A minibinder for a Bacteroidota AAA-type ATPase

The target, an ATPase AAA-type core domain-containing protein from Bacteroidota: MDNFINYVEINNFKSIRHLELSDFKRINLFIGRPNVGKSNLLEALSLFSLPYLWENSPRKLTEIIRLESQRELFYEGDTSKGISIRVGLMGIQDIRENCHIDFNRQTGGLNAEIFVSRRDNNKLNFDEYRSHSGFSPDSSYIVQYTIDQKFKLSDYFGTESRHFINYIKRYEFSPRVKYKELKIPFLQPPFGSNMLYVLELMPKLKEVYAQWFRQYGLRLVSDLSSQSLKILKDKGDEVFLLPYSSIADTLQRIIFYKTAVASNENSVLLFEEPEAHAYPPYIAEFTQEVIRSVTNQFFIVTHSPLIVNDFLEGSIDDLAIFMVDFKDGQTVAKPLTRDEIKEVHQYGVDLFFNNEAYLS

The starting binder, 78 residues long: GLSDEEVKRFMFLQYLADRARERGDEEKEEFLLRQIRKLVGPNASFDEFLRLILENVGRYEYNDEAIEEQERIIEAAQ

In silico complex, binder last:
């Protein structure tokens, strides 16, 4: 299985002074003790998903990065140095995307830039993806954002007319998402505001969900005029329309993550605690969708032994596990070796209680 | 297997857990999820989950007094 990302370099971002990681697999899990910076690593990658925020209201950086102040974004609050995030296939020789963030002392805000380059010597089929989205397959491009003191993306410049697309996509379930007509052929990061459009493009996926509801006398329907999902309930002589929000958040979450995975191909998907605030029966629905998704790459922060175990059982050869810790004033991360992964699988070592054994 | 009373309690606990999540109250949400797991059982399948949620969608209405009373009980138990 070919990976889209095999090298990541993070500089001066939150708890990370300098971090280089490589040798990713199709499925990459980040685990470790609380407060060591697991989320910061995923948030660094989420910066490449910034273009999608421009299409979302309210266009806030805080939709993908946990922040209270601008200085918090920089390592030890040092705004004299820029933030740099680089991703590629073969280390520094094959960088595909580069994100830089600088503090703007005149406004008190931030300037962000994403540079995407082309190279003939990597296995990533970015050209095919860009062709479908209307990008020029042969050009590098730059997108720039001004971010104000309240973290709103307030200005934009780009060298391409379709600057809002990136193959690195951050997803997070929100029960408060407002759907809108946005004709993008994958679920819109981060909250899926184009769910109705995606379901119309994917009748087989829509039918899977329809069968879940149909078993209990319900129909999942799209109201395109109001851009809402409704539940049609048959009560004998009467038919009622109920809002989609009337079902439990847990089922909405399953539909969201399953649609995020199923609607994407040739992409890098970022999930932070997709198991959060739910109880166990849906974990396998999520993990099995990820296991079946052979054209996408996954970066997942998790606290769930059940998620880890599902990937060990179902995709061990496609799985990398990174133990994240905090040492010498910064976040560090180390992959488990193939032997260590097999040991965890065979003996059931509790990674969440014994992580020191795997950090050395 | 849940009785009519157990189904009613499951739906109310689920509503309260969703409410706690919306408000950012992680401690209350985790407590409520534990109560749901005790009620449904530790090995509930996805199909059993679907049945409970979808057979009962829209079936119950919750008034402010019931919500406030249950939240007081939860706070006292913490």
């Amino acid at each position: 299985m070919d990976n889209f990302i095999n090298y990541v370099e993070i500089n001066n971002f939150k708890s990370i002074r300098h971090l280089e990681l490589s040798d990713f697999k199709r499925i990459n899990l980040f685990i470790g003790r609380p407060n060591v910076g697991k989320s910061n690593l995923l948030e660094a990658l989420s910066l490449f998903s910034l273009p999608y925020l421009w299409e979302n209201s309210p266009r806030k950086l805080t939709e993908i990065i946990r922040l209270e102040s601008q200085r918090e974004l920089f390592y030890e609050g040092d705004t004299s140095k820029g933030i740099s995030i680089r991703v590629g296939l073969m280390g520094i020789q094959d960088i595909r995307e580069n994100c830089h963030i600088d503090f703007n002392r005149q406004t008190g805000g931030l300037n962000a830039e994403i540079f995407v380059s082309r190279r003939d010597n990597n296995k990533l089929n970015f050209d095919e993806y860009r062709s479908h989205s209307g990008f020029s397959p042969d050009s590098s491009y730059i997108v720039q954002y001004t971010i104000d003191q309240k973290f709103k993306l307030s200005d934009y410049f780009g060298t391409e007319s379709r600057h809002f697309i990136n193959y690195i996509k951050r997803y997070e379930f929100s029960p408060r998402v407002k759907y809108k007509e946005l004709k993008i052929p994958f679920l819109q990061p981060p909250f899926g505001s184009n769910m109705l459009y995606v379901l119309e493009l994917m009748p087989k996926l829509k039918e899977v969900y329809a069968q879940w509801f149909r078993q209990y006398g319900l129909r999942l329907v799209s109201d395109l005029s109001s851009q809402s999902l409704k539940i049609l309930k048959d009560k004998g002589d009467e038919v009622f329309l109920l809002p989609y929000s009337s079902i439990a958040d847990t089922l909405q979450r399953i539909i969201f993550y399953k649609t995020a995975v199923a609607s994407n191909e040739n992409s890098v998907l970022l999930f932070e605690e997709p198991e959060a605030h739910a109880y166990p029966p849906y974990i396998a629905e999520f993990t099995q969708e990820v296991i079946r998704s052979v054209t996408n790459q996954f970066f997942i922060v998790t606290h769930s032994p059940l998620i880890v175990n599902d990937f060990l059982e179902g995709s061990i050869d496609d799985l990398a596990i990174f133990m994240v810790d905090f040492k010498d004033g910064q976040t560090v991360a180390k992959p488990l070796t193939r032997d260590e992964i097999k040991e965890v699988h065979q003996y059931g070592v509790d990674l969440f209680f014994n992580n020191e054994a795997y950090l050395s | 297997g849940l009785s009519d009373e157990e189904v009613k309690r499951f739906m109310f606990l689920q509503y309260l857990a969703d409410r706690a999540r919306e408000r950012g109250d992680e401690e209350k949400e985790e407590f409520l999820l534990r109560q749901i797991r005790k009620l449904v059982g530790p090995n509930a399948s996805f199909d059993e989950f679907l049945r409970l949620i979808l057979e009962n969608v829209g079936r119950y209405e919750y008034n402010d007094e019931a919500i406030e009373e249950q939240e007081r009980i939860i706070e006292a138990a913490q």

All structures and binding outcomes here are computed predictions, not measurements. Residues numbered above 100 belong to the target, and the rest to the binder.

The binder's first helix lies against the target's Ala248 and Asp249 and reaches Arg176. Its second covers His277, Tyr279 and Pro280. Its third, with the loop that follows, rests on a largely hydrophobic surface that includes Trp212, Phe213, Tyr216, Leu218, Leu242 and Leu251.

The first variant combines Glu29Asp in helix 2 with Ile53Gln in helix 3. Glu29 hydrogen-bonds to the target's His277, and Ile53 touches Ala248. The model suggests that the pair leaves affinity higher than before, and both are kept. The new side chains retain those contacts, while the binder's Arg21 gains a hydrogen bond to the His277 backbone and Phe49 leaves Thr250. The added bond may help, but neither mutation can be credited alone.

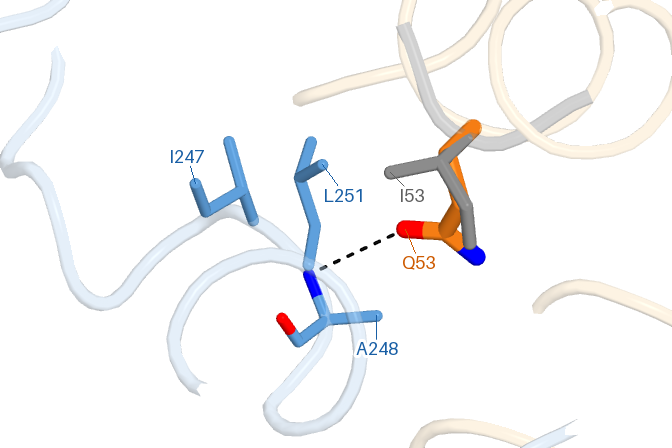
Ile53Gln, with the old side chain in gray, the new in orange, and target residues Ile247, Ala248 and Leu251 in blue. Throughout, dashed lines are the polar contacts of just the one model drawn; the description keeps to bonds found in a majority of the models.

Val57Leu lies in the loop after helix 3, where valine contacts Leu218, Leu242, Ser246 and Ile247 and its backbone hydrogen-bonds to Lys233. Against the best design so far, the mutation raises predicted affinity and is carried forward. Leucine trades Leu218 for Ile231, and both the Lys233 bond and Arg21's bond to His277 disappear. The longer side chain probably fills this hydrophobic patch well enough to compensate.

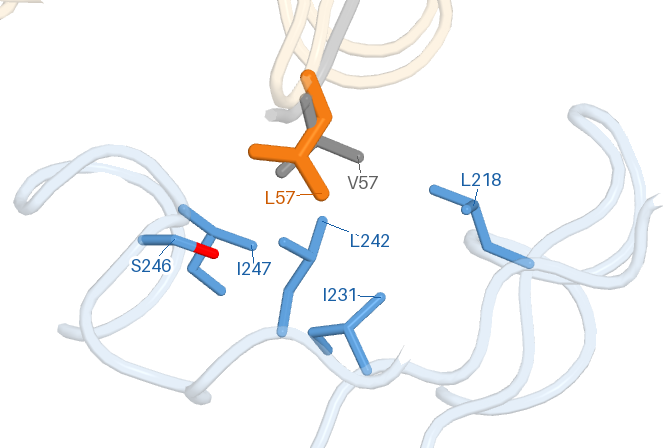
Val57Leu among the target's Leu218, Ile231, Leu242, Ser246 and Ile247.

Phe49Tyr adds a hydroxyl to a helix 3 ring that now lies against Tyr279, Pro281 and Tyr282. It is predicted to render the binder more potent, and it stays. Tyrosine keeps the same partners, but the binder's Phe10 now reaches Tyr279, and Gln53 touches Leu251 and hydrogen-bonds to the Ala248 backbone. The benefit may therefore be indirect, through the way neighboring residues settle.

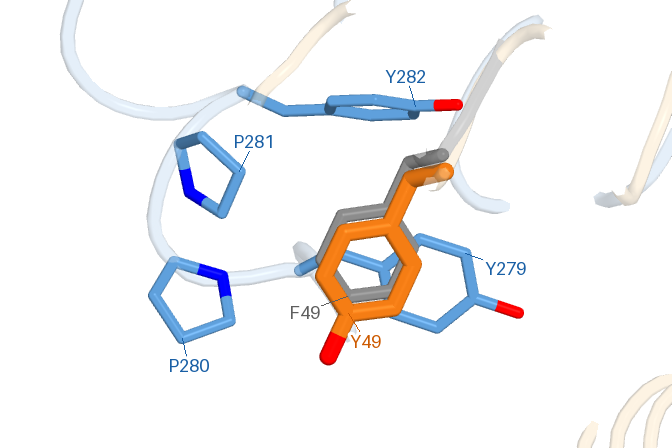
Phe49Tyr beside the target's Tyr279, Pro280, Pro281 and Tyr282.

Next come Leu16Phe, Ala17Leu, Phe46Leu and Gln53Met together. Leu16 and Ala17, in helix 1, have no lasting contact with the target. In helix 3, Phe46 touches Trp212, Tyr282 and Glu285, while Gln53 sits against Ala248 and Leu251 and hydrogen-bonds to Tyr282 and the Ala248 backbone. The computed effect on binding is strongly unfavorable, and the set is dropped. The binder can no longer be placed reliably. Losing the ring at 46 or the amide at 53 could be responsible, as could the extra bulk in helix 1.

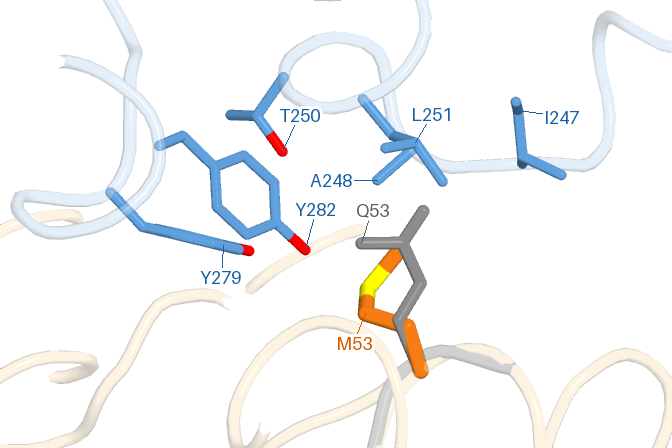
Gln53Met overlaid on the earlier design's pose, near the target's Ala248, Thr250, Leu251 and Tyr282.

Leu50Phe changes a helix 3 leucine nestled among Trp212, Tyr216 and Leu251. Predicted binding worsens sharply, so leucine stays. No convincing complex emerges to inspect, but a rigid ring is probably too bulky for this space.

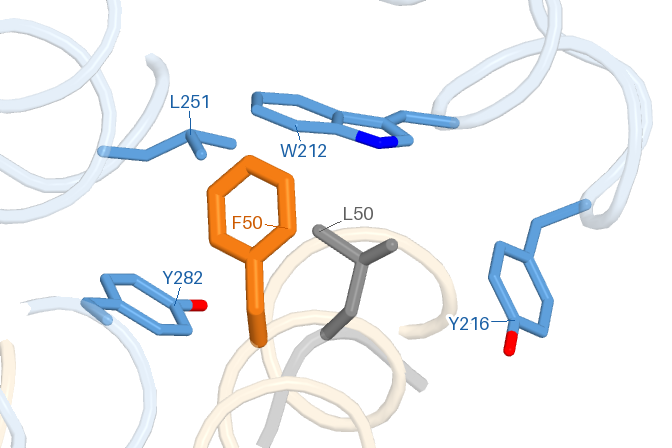
Leu50Phe overlaid on the earlier design's pose, with the target's Trp212, Tyr216, Leu251 and Tyr282.

Another variant carries Arg21Asn, Glu26Arg, Lys28Ala and Arg51Lys. Arg21, in helix 1, touches His277 and forms a salt bridge with Asp249, but lies near the like-charged Arg253. Glu26 and Lys28 in helix 2 have no regular target partner, and Arg51 in helix 3 leans on Tyr216. This sequence is predicted to bind more tightly and becomes the best design so far.

Asn21 keeps the His277 contact, Arg26 forms a salt bridge with Glu273, Ala28 remains unengaged and Lys51 stays on Tyr216. Elsewhere, Asp18 meets Ala248, and Glu22 touches Pro175 and pairs with Arg176, while Gln53 withdraws from Ala248 and Leu251. Better charge matching plausibly outweighs the lost bridge to Asp249, though the individual contributions cannot be separated.

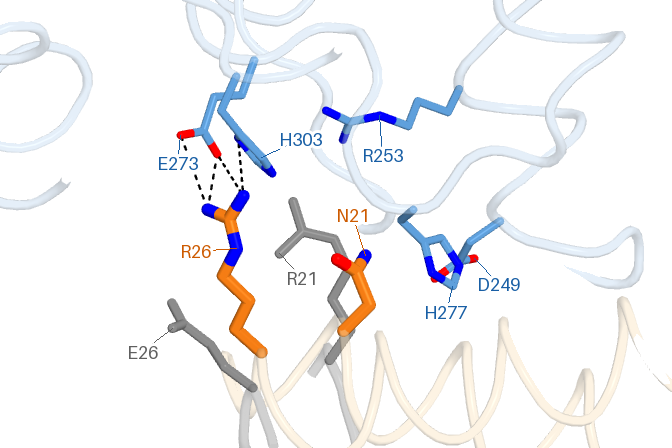
Arg21Asn and Glu26Arg with the target's Asp249, Arg253, Glu273, His277 and His303.

Arg26Gln and Phe46Ala alter the arginine paired with Glu273 and the ring now lying against Trp212, Pro281, Tyr282 and Glu285. The model puts affinity far lower than before, and neither is kept. The binder's position becomes uncertain. Glutamine cannot form a salt bridge and alanine cannot cover the ring's surface, so either loss may matter.

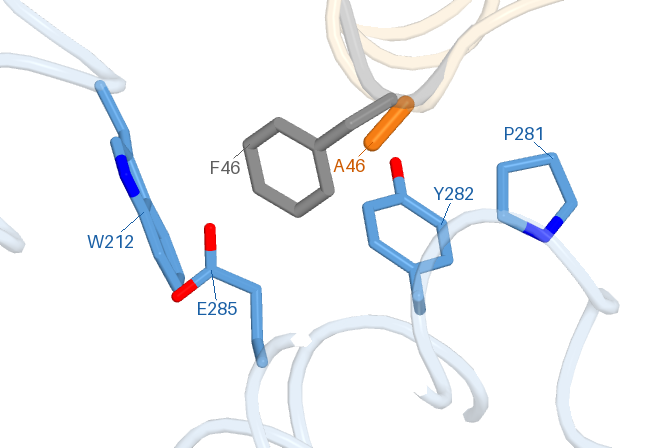
Phe46Ala with the target's Trp212, Pro281, Tyr282 and Glu285.

Gln14Asn, Glu22Asn, Arg26Asp and Tyr49Ile span all three helices. Gln14 touches Ala248 and hydrogen-bonds to Tyr279, Glu22 and Arg26 pair with Arg176 and Glu273 respectively, and Tyr49 lies on Tyr279, Pro281 and Tyr282. Relative to the best design so far, the set greatly lowers predicted affinity and is discarded. There is no trustworthy structure to read, but an aspartate facing Glu273 and the missing ring at 49 are reasonable suspects.

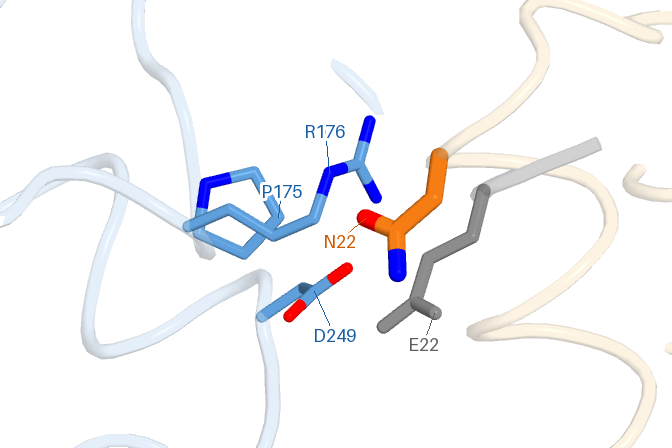
Glu22Asn near the target's Pro175, Arg176 and Asp249.

Gln14Met and Leu57Ser replace the glutamine bonded to Tyr279 and the leucine resting on Leu242, Ser246 and Ile247. Together they are expected to make the binder less potent, and both are set aside. Met14 still touches Ala248 but lacks the hydrogen bond, and Asp18 leaves Ala248. Ser57 recovers the backbone bond to Lys233 but gives up leucine's packing. The cost could come from either position.

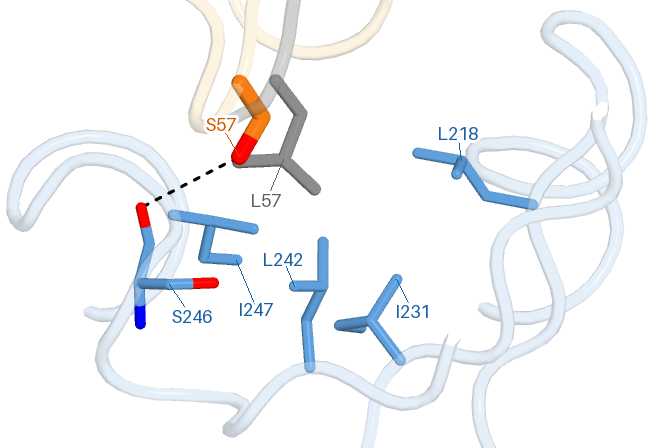
Leu57Ser among the target's Leu218, Ile231, Leu242, Ser246 and Ile247.

Phe46Tyr with Tyr49Phe moves a hydroxyl between two rings that share Pro281 and Tyr282, with Phe46 also touching Trp212 and Glu285, and Tyr49 touching Tyr279. The predicted effect is very unfavorable, so the swap is not adopted. No well-defined binding mode remains. Phenylalanine at 49 was compatible with the earlier complexes, which casts suspicion on crowding by the hydroxyl at 46, although that mutation is not tested alone.

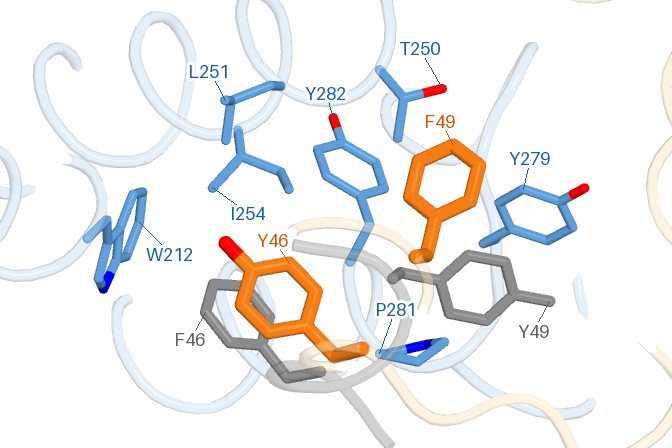
Phe46Tyr and Tyr49Phe with the target's Trp212, Leu251, Tyr279, Pro281 and Tyr282.

Gly1Met and Gln53Met change the N-terminal residue, which has no stable target contact, and a glutamine now hydrogen-bonded to Thr250 and Tyr282. Modelled binding worsens, and neither is retained. Met1 stays unengaged, and Met53 exchanges the hydrogen bonds for contact with Ala248 and Leu251. Asn21 gains a bond to Asp249, but Leu50 loses Tyr216 and Leu54 loses Leu251. Position 53 seems the likelier cause, with an amide better suited to the nearby hydroxyls.

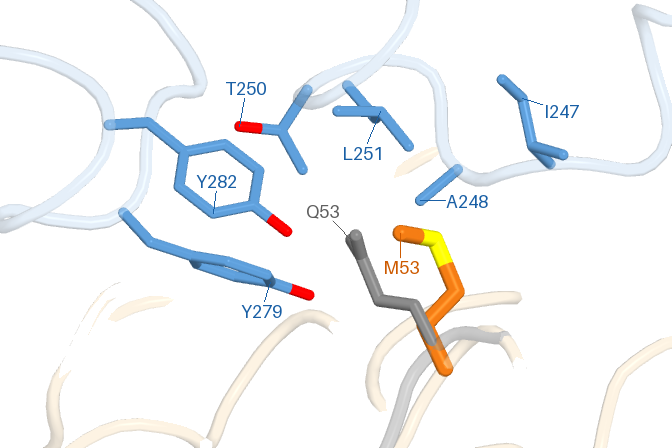
Gln53Met near the target's Ala248, Thr250, Leu251 and Tyr282.

Leu50Tyr returns to the leucine between Trp212, Tyr216 and Leu251. This sequence is predicted to bind far more loosely, and leucine is retained. As with phenylalanine, the binder finds no dependable placement, suggesting that the trouble is the ring's size and shape more than the hydroxyl.

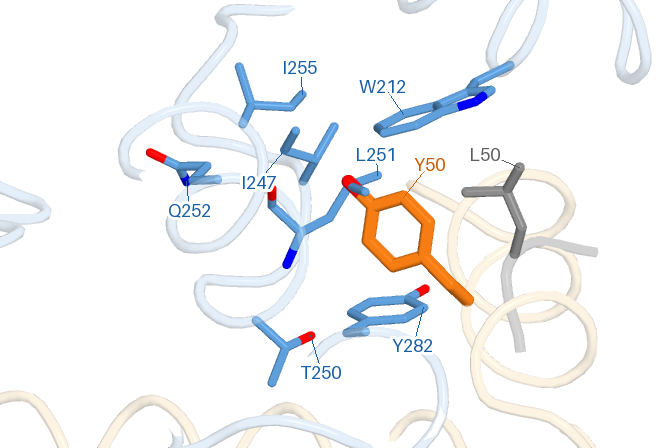
Leu50Tyr overlaid on the earlier design's pose, with the target's Trp212, Leu251, Ile255 and Tyr282.

Leu57Trp enlarges the loop residue on Leu242, Ser246 and Ile247. The model suggests that affinity stays about where it was, so Leu57 remains. Tryptophan additionally reaches Leu218 and Ile231 and hydrogen-bonds to Ser246, while Glu22 loses its salt bridge to Arg176. These changes may cancel, or leucine may already supply most of the useful burial.

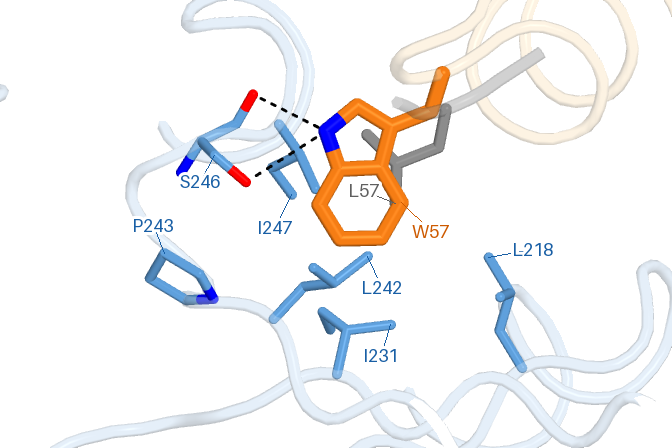
Leu57Trp among the target's Leu218, Ile231, Leu242, Ser246 and Ile247.

Glu22Arg comes with Asn63Ser. Glu22 touches Pro175 and pairs with Arg176 but sits close to the negative Asp249, while Asn63 is a loop residue with no persistent target contact. Compared with the best design so far, the pair raises predicted affinity and is kept. Arg22 stays on Pro175, hydrogen-bonds through its backbone to Arg176 and forms a salt bridge with Asp249. Turning repulsion into attraction is the likely gain, though an indirect effect of the still unengaged Ser63 cannot be excluded.

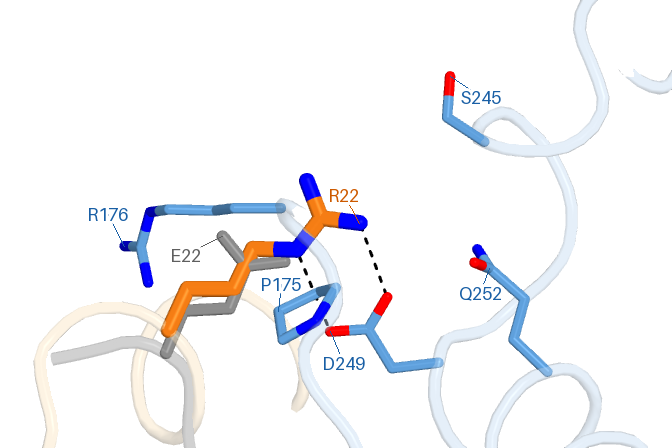
Glu22Arg with the target's Pro175, Arg176, Ser245, Asp249 and Gln252.

That variant is the best overall and is predicted to bind far better than the start. It carries Arg21Asn, Glu22Arg, Glu26Arg, Lys28Ala, Glu29Asp, Phe49Tyr, Arg51Lys, Ile53Gln, Val57Leu and Asn63Ser.

Its sequence: GLSDEEVKRFMFLQYLADRANRRGDREADEFLLRQIRKLVGPNASFDEYLKLQLENLGRYEYSDEAIEEQERIIEAAQ

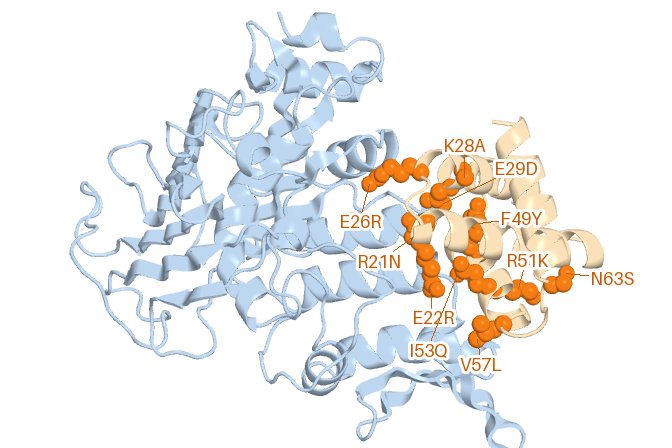
The final complex, with the target in pale blue, the binder in pale orange and side chains that differ from the start as orange spheres.

For this target, the predictions favor a closely fitted, mostly hydrophobic face on helix 3 and the following loop: Phe46 and Leu50 against Trp212, Tyr49 against Tyr279 and Tyr282, Leu54 against Phe213 and Tyr216, and Leu57 against Leu242 and Ile247. Single mutations support tyrosine over phenylalanine at 49, leucine over either ring at 50, and a hydrophobe larger than valine at 57, where tryptophan adds nothing over leucine.

Around that core, on the less direct evidence of combined mutations, they favor hydrogen-bonding glutamines at 14 and 53, short polar residues at 21 and 29 beside His277, and arginines at 22 and 26 facing Asp249 and Glu273. They argue most clearly against an aromatic ring at 50, and more tentatively against replacing Phe46, removing the ring at 49, shrinking 57 to serine or putting an acid opposite Glu273.